Client: Which surface of the target, a CdiI immunity protein domain-containing protein from an Acetobacteraceae bacterium, does this nanobody cover?

Target: MSKMSLTKLRSWEKRFPELCHFLRCYLNNMIFEELDQGETTEEITILMVQNQFRTYSKKVLEQLSELIALIKKGKIDANQFLKEIWSEKLYEYNHISTLEWFEIIEKILKENVPKRKKDPLDPDDFED

Starting nanobody: EVQLVESGGGLVQAGGSLRLSCVASGIDVYYSFLAWYRQPPGNERDWVATIMPRLTKYADSVKGRFTVSRDNAKNTLYLQMNSLEPEDTATYYCWDPYYQIWGQGTLVTVSS

Computed backbone of the complex, before any changes:
């Protein structure tokens, strides 16, 4: 990884920290194959919503919606963004654009973040 | 700087137990998506387990025998290995998929 590439990754991390983490860790082709019991982008995204901290999934959604808006305004190229954060679209979604893939993820998040189940044994779920 | 350091490997008889540690710097293990991998002698690195804040997933070959846990105060990830078999002989690695870094590894040898 060149110094210029790492600088771009660090810049995106400052602006979209949870989104970058989600894309690199959960929607990563290497991890996706290892978790593979037929899991889709939807199943992995729901797994994240239910198994991360209560604010993490909210921040992923907020940051993704902001990114999508910037892509639609022509301010950010979606493929360049993925390249600069050292990530890539899942193989099974190569037939659609990266913007379309992000919009699928955003829809899933909008449907599931409000439905996140509280864990009675996790004190993080009960903080205001 | 992000760093992972594994320890706790050694020689153990089949049926025995061993606990590995992965001490992290520059990341909080509580927030992290971390994994254990192992590399048997002369073989490729194999996935063992992945931990998230509320969920741990295991490879089928270790389910029921291995448990991942963490100690947030020590910023340490653990791999408790029970009912060890000679096939579990490998160098065990902790891995952070976000920073794409490995620890140095710790060798586990299970004798028959």
């Amino acid at each position: 990884m060149s110094k210029m590439s790492l600088t771009k990754l660090r810049s995106w991390e400052k602006r979209f920290p949870e989104l970058c983490h989600f894309l690199r860790c959960y929607l990563n082709n290497m991890i996706f194959e290892e978790l593979d019991q037929g899991e889709t982008t939807e199943e992995i995204t729901i797994l994240m919503v239910q198994n991360q901290f209560r604010t993490y999934s909210k921040k992923v959604l907020e940051q993704l919606s902001e990114l999508i808006a910037l892509i639609k305004k022509g301010k950010i190229d979606a493929n360049q963004f993925l390249k600069e954060i050292w990530s890539e679209k899942l193989y099974e979604y190569n037939h659609i654009s990266t913007l379309e893939w992000f919009e699928i993820i955003e829809k899933i998040l909008k449907e599931n973040v409000p439905k996140r189940k509280k864990d009675p044994l996790d004190p993080d779920d009960f903080e205001d | 700087e992000v760093q992972l350091v594994e320890s706790g490997g050694g020689l153990v008889q089949a049926g025995g137990s061993l606990r590995l540690s992965c001490v992290a710097s520059g990341i909080d293990v509580y927030y992290s998506f971390l994994a254990w991998y192992r590399q048997p002698p002369g073989n490729e690195r194999d996935w063992v387990a992945t931990i998230m804040p509320r969920l741990t997933k295991y490879a089928d070959s270790v389910k029921g025998r291995f448990t991942v846990s963490r100690d947030n105060a020590k910023n340490t990830l653990y791999l408790q290995m029970n009912s060890l078999e000679p096939e579990d002989t490998a160098t065990y690695y902790c891995w952070d998929p976000y920073y794409q870094i490995w620890g140095q590894g710790t060798l586990v040898t299970v004798s028959s």

Consultant: It covers a patch of helices and loops, including target H21, R24, C25, Y26, M30, I31 and Q50 to F53. All structures and outcomes here are computed, and nothing is measured. Both chains are numbered sequentially, without an antibody scheme. Each round edits the baseline, the best design so far.

Client: The first round pairs P53I with Y99D. Binder P53 rests on target Q52 and F53, while Y99 grazes target R10 and R24. What happens?

Consultant: The variant ranks lower, with no reliable pose. Proline may help shape CDR2, but either edit could be responsible.

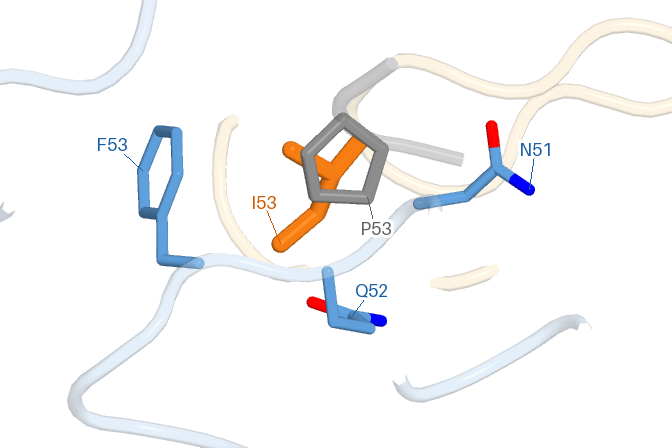
P53I near target N51, Q52 and F53, with the old side chain gray, the new one orange and target residues blue. The close-ups each come from a single predicted structure, whose polar contacts are dashed; the text goes by what most predictions agree on, which may be fewer bonds.

Client: And F33W with R54Q? Binder F33 lies against target C25, Y26 and I31. R54 hydrogen-bonds to the target's Q50 and N51 backbone and forms salt bridges with D122 and D125.

Consultant: Predicted binding is weaker, and the placement is uncertain. Tryptophan may crowd the site, and glutamine cannot form salt bridges.

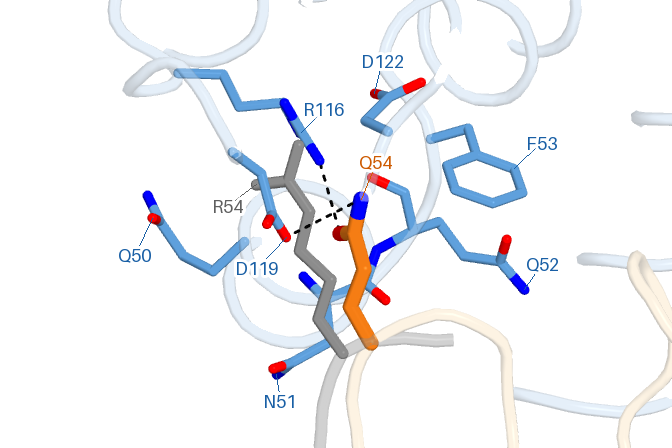
R54Q beside target Q50, N51, R116, D119 and D122.

Client: What about Y31A and P97M? Binder Y31 touches target F53, and P97 touches target C25.

Consultant: The ranking hardly moves, so the baseline stays. Alanine just brushes target H21, methionine keeps C25, and the pose shifts. Gains elsewhere, such as binder W95 reaching target F32, may offset losses such as binder F33 leaving target I31.

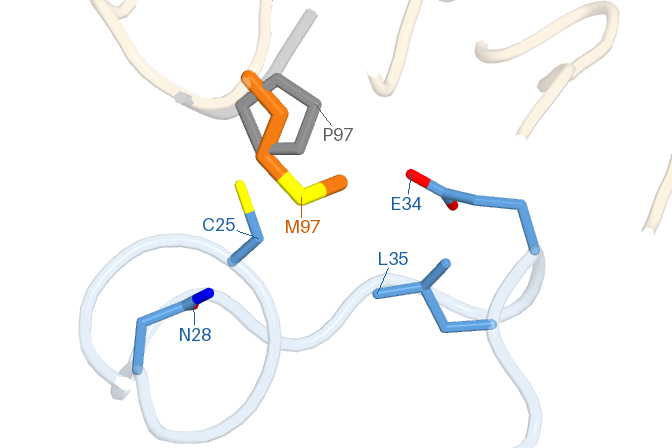
P97M with target C25, N28, E34 and L35.

Client: How do F33M and Y99E fare? They replace the ring on target C25, Y26 and I31 and the tyrosine skimming R10 and R24.

Consultant: About level with the baseline, which stays. Methionine holds target C25 and Y26 and trades I31 for F32, so a ring seems optional. Glutamate forms a salt bridge with target R10 but sits near the negative E13, effects that may cancel.

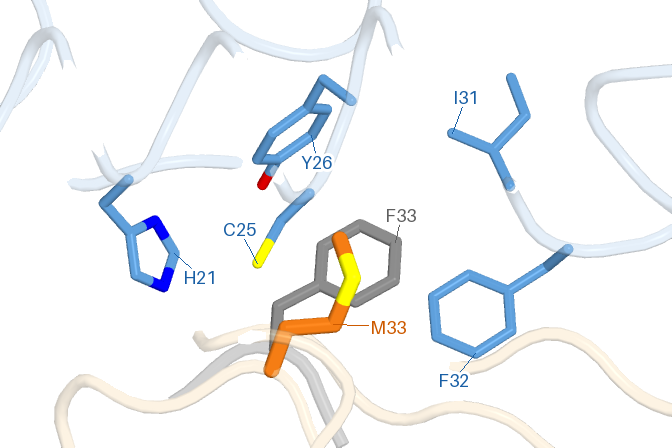
F33M among target H21, C25, Y26, I31 and F32.

Client: Take L55H and Q100D. Binder L55 leans on target L47 and N51, and Q100 only brushes target R24 and W86.

Consultant: This pair ranks lower and yields no trustworthy pose. Polar histidine may suit the target's leucine poorly, though the added aspartate could also matter.

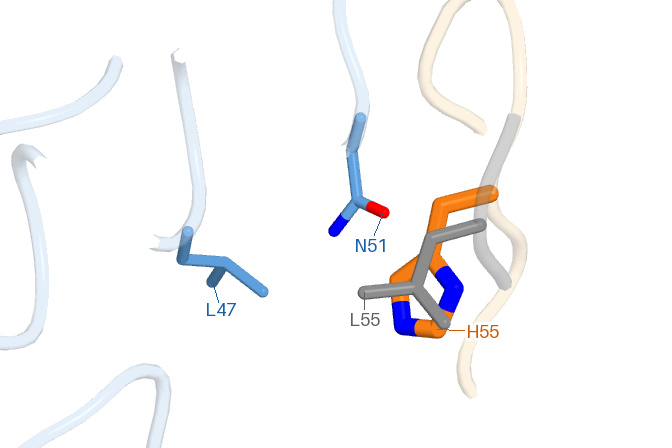
L55H next to target L47 and N51.

Client: What of F33E with K57Y? Binder F33 covers target C25, Y26 and I31; K57 touches target L35 and pairs with E39.

Consultant: Weaker predicted binding results, without a dependable structure. Plausibly, a charge is costly on that mostly nonpolar patch, and tyrosine gives up the salt bridge.

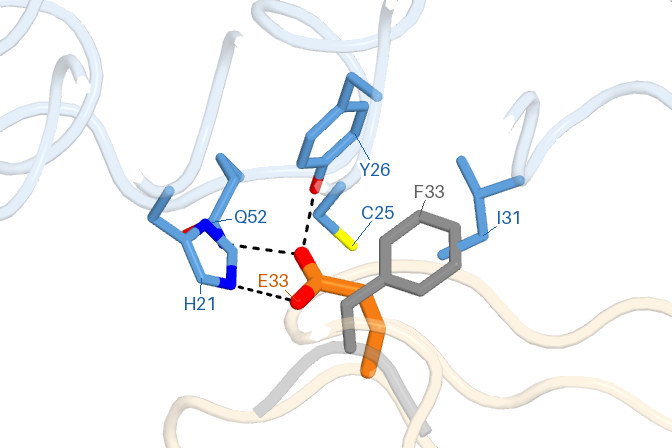
F33E near target C25, Y26 and I31.

Client: Now Y98M and Y99D. Binder Y98 contacts target C20, H21 and C25 and hydrogen-bonds to E13 and, by backbone, R24. Y99 lightly touches target R10 and R24.

Consultant: They rank below the baseline, and the pose is unresolved. Methionine lacks the hydroxyl that could bond to target E13, but Y99D also appears in an earlier losing pair, so the cause is ambiguous.

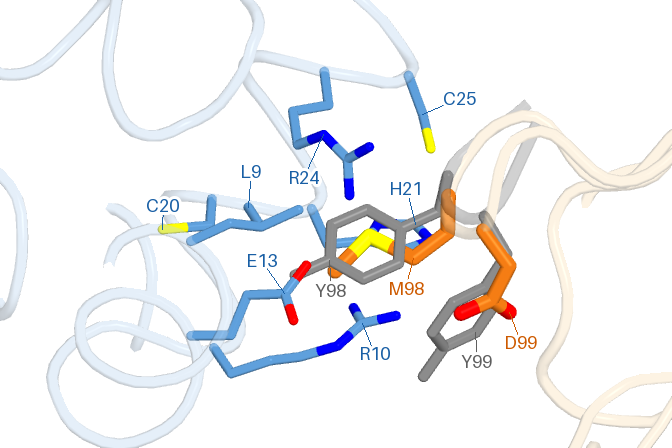
Y98M and Y99D with target R10, E13, H21, R24 and C25.

Client: And R54S with Y98H? These replace the arginine bridging to target D122 and D125 and the tyrosine spanning target E13 to C25.

Consultant: Predicted binding weakens, with no convincing placement. Serine has neither arginine's reach nor its charge, a likely cost; histidine's share is unknown.

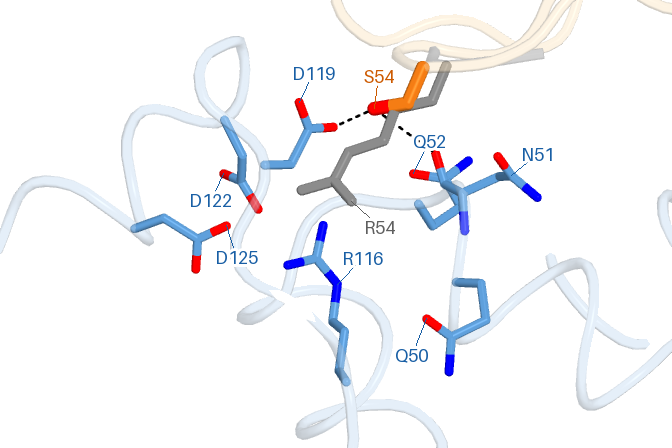
R54S near target N51, D119, D122 and D125.

Client: What do Y30D and F33E do? Binder Y30 sits against target F53, and F33 against target C25, Y26 and I31.

Consultant: The design ranks lower and has no clear pose. Both edits put acids where rings met largely nonpolar surface, which probably makes shedding water expensive.

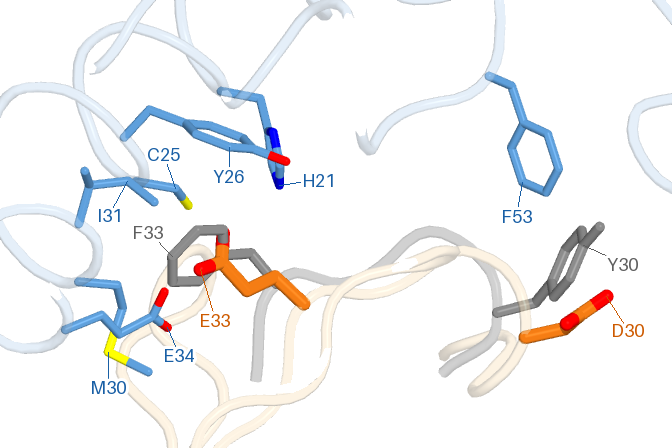
F33E and Y30D with target C25, Y26, I31 and F53.

Client: How about F33S and Y98I? Both old rings touch target C25, with F33 also on Y26 and I31, and Y98 bonded to E13 and R24.

Consultant: Predicted binding is far weaker, and no pose is credible. Serine offers little nonpolar surface and isoleucine no side-chain hydrogen bonds, either of which might hurt.

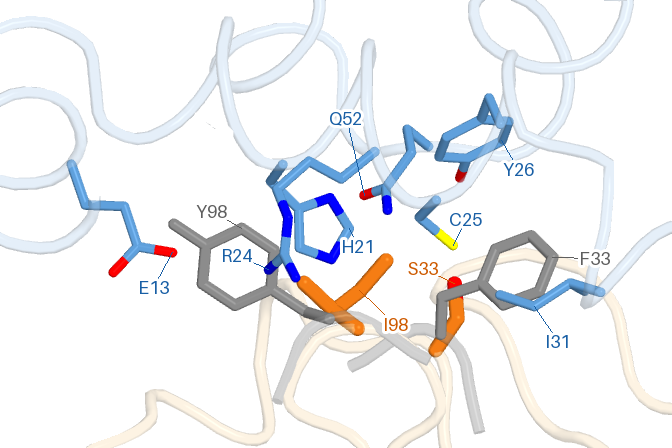
Y98I and F33S with target E13, R24, C25, Y26 and I31.

Client: And F33P with Y98N, replacing those same rings around target C25?

Consultant: This ranks far higher and becomes the baseline. Proline keeps target C25 and Y26. Asparagine loses E13 but touches H21 and C25, and adds a hydrogen bond to R24 alongside the backbone one. Binder Y31 gains target H21, Y56 and a backbone bond to Q52, while binder L55 leaves target L47. Proline may stiffen CDR1 while compact, polar asparagine suits R24, but neither can be credited alone.

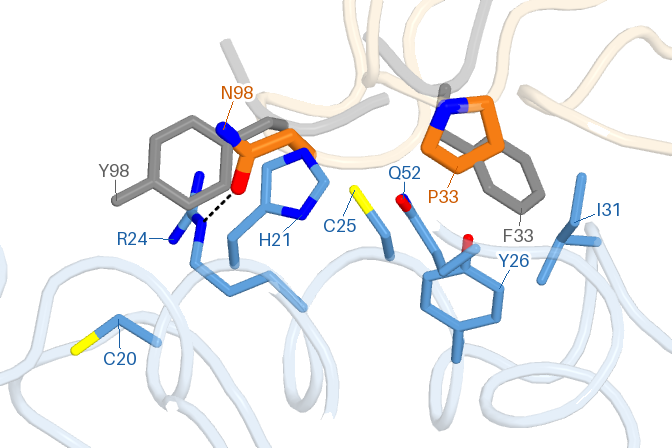
Y98N and F33P among target H21, R24, C25 and Y26.

Client: From there, what about Y30L and R54L? Binder Y30 touches target F53. R54 now bonds to the target's N51 backbone, lies against R116 and pairs with D125.

Consultant: The variant ranks far lower and cannot be placed reliably. Losing a positive charge beside the target's acidic tail is a plausible cause, though Y30L may contribute.

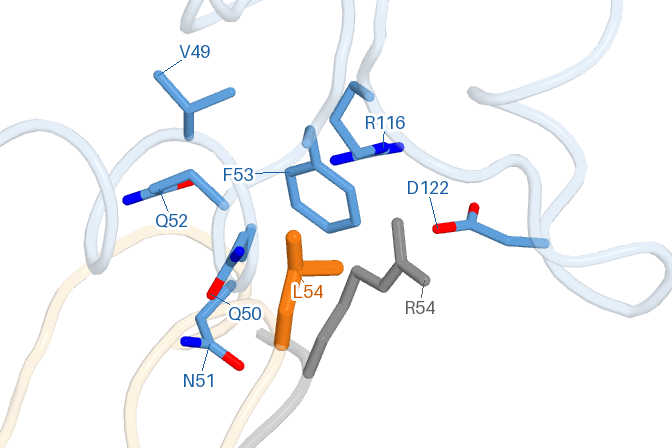
R54L, laid onto the earlier design's pose, near target N51, R116 and D122.

Client: Consider Y30R and Y31V. Both tyrosines touch target F53, and Y31 also has H21, Y56 and the backbone bond to Q52.

Consultant: Predicted binding is stronger, so both join the baseline. Arginine keeps target F53 and adds a salt bridge to D124. Valine retains F53 and the Q52 bond, giving up H21 and Y56, and binder W47 gains target L35. The salt bridge is a likely contributor, since arginine's long stem can lie against a ring while its tip reaches an acid.

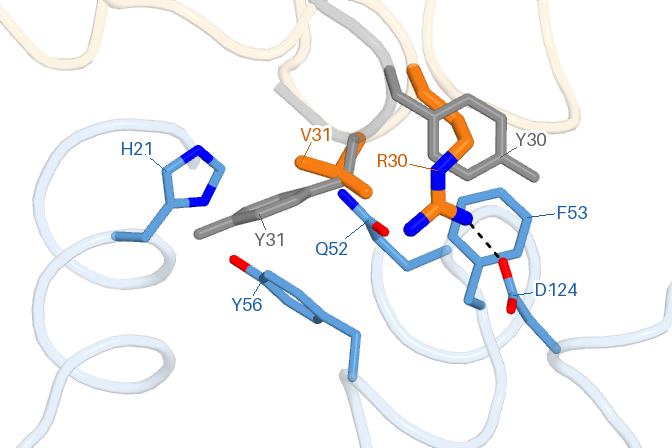
Y31V and Y30R with target Q52, F53 and D124.

Client: What follows from N98E and Q100R? Binder N98 touches target H21 and C25 and bonds to R24; Q100 grazes target N28.

Consultant: Predicted binding is essentially unchanged, and neither edit is kept. Glutamate forms a salt bridge with target R24, perhaps offset by repulsion from E13. Arginine merely skims target N28 and E88.

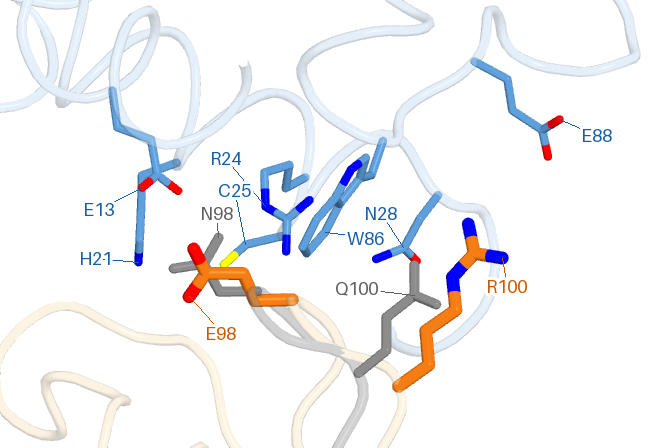
N98E and Q100R near target E13, R24, N28 and E88.

Client: And R30F with W95M? Binder R30 has target F53 and D124, while W95 covers target M30 and I31.

Consultant: The pair ranks lower. Phenylalanine keeps target F53 without the salt bridge, methionine keeps M30 without I31, and binder N98 loses target C25. These losses seem to outweigh a new contact between binder Y99 and target W86.

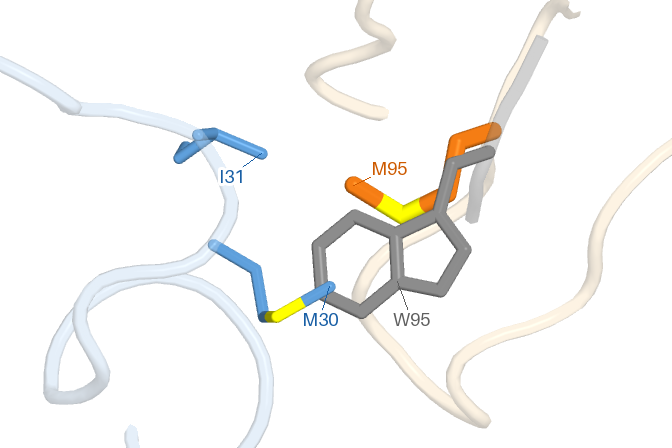
W95M beside target M30 and I31.

Client: What about V31Y and R54F? Binder V31 holds target Q52 and F53. R54 touches target N51 and R116 and now pairs with D119.

Consultant: Far weaker predicted binding, with no settled pose. Tyrosine 31 is present in earlier baselines, so suspicion falls mainly on losing the arginine.

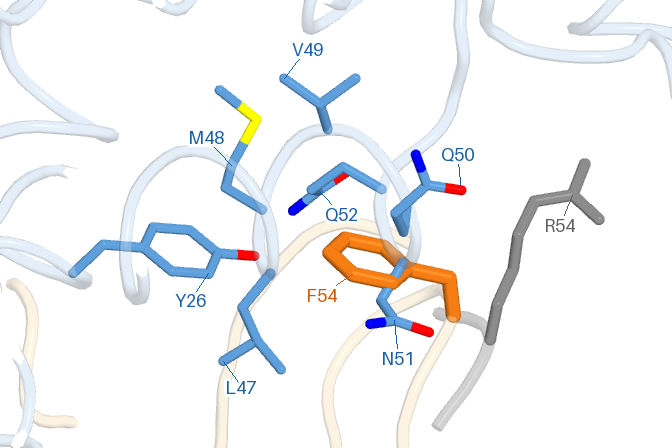
R54F, laid onto the earlier design's pose, near target Q50, N51 and Q52.

Client: How do P97L and Y99I do? Binder P97 nestles against target C25 and I31, and Y99 brushes target R10, E13 and R24.

Consultant: They rank far lower. Leucine keeps target I31 but loses C25, isoleucine only grazes R24, and binder M52 leaves target N51. These modest changes do not explain so large a drop, and with methionine tolerated at 97 earlier, proline is not clearly essential.

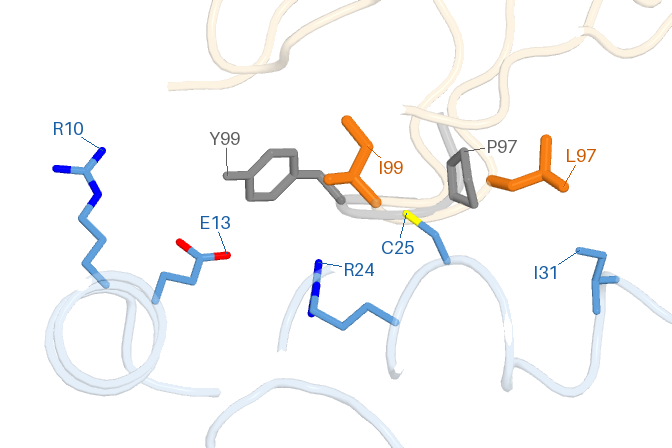
P97L and Y99I with target R10, E13, R24, C25 and I31.

Client: Which design is best overall?

Consultant: The one carrying Y30R, Y31V, F33P and Y98N. It ranks far higher than the start, with moderate confidence in its predicted interface.

Final nanobody: EVQLVESGGGLVQAGGSLRLSCVASGIDVRVSPLAWYRQPPGNERDWVATIMPRLTKYADSVKGRFTVSRDNAKNTLYLQMNSLEPEDTATYYCWDPNYQIWGQGTLVTVSS

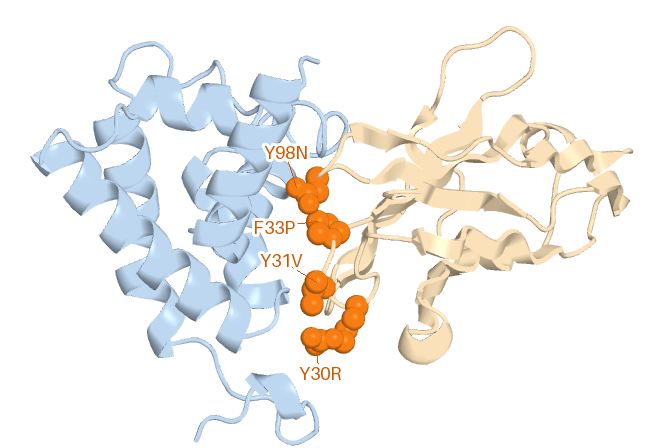
The final complex, with the target pale blue, the binder pale orange and side chains that differ from the start as orange spheres.

Client: So what does this target want from a binder?

Consultant: The predictions favor a nonpolar center with polar partners around it. Binder P33, W95 and P97 cover target C25, Y26, M30 and I31, and proline at 33 does best alongside asparagine at 98, which hydrogen-bonds to target R24. Binder V31 and P53 meet target Q52 and F53, with valine large enough at 31, while binder M52 and L55 rest on target N51. Arginines at binder 30 and 54 reach the target's acidic tail.

The predictions argue against replacing R54, since every variant without it ranks lower. They also disfavor acids at binder 30 or 33, tryptophan or serine at 33, methionine, histidine or isoleucine at 98, aspartate at 99, and P97L with Y99I. Glutamate at 98 or 99 brings no apparent gain near target E13. Because every round pairs edits, each single-position preference remains an inference.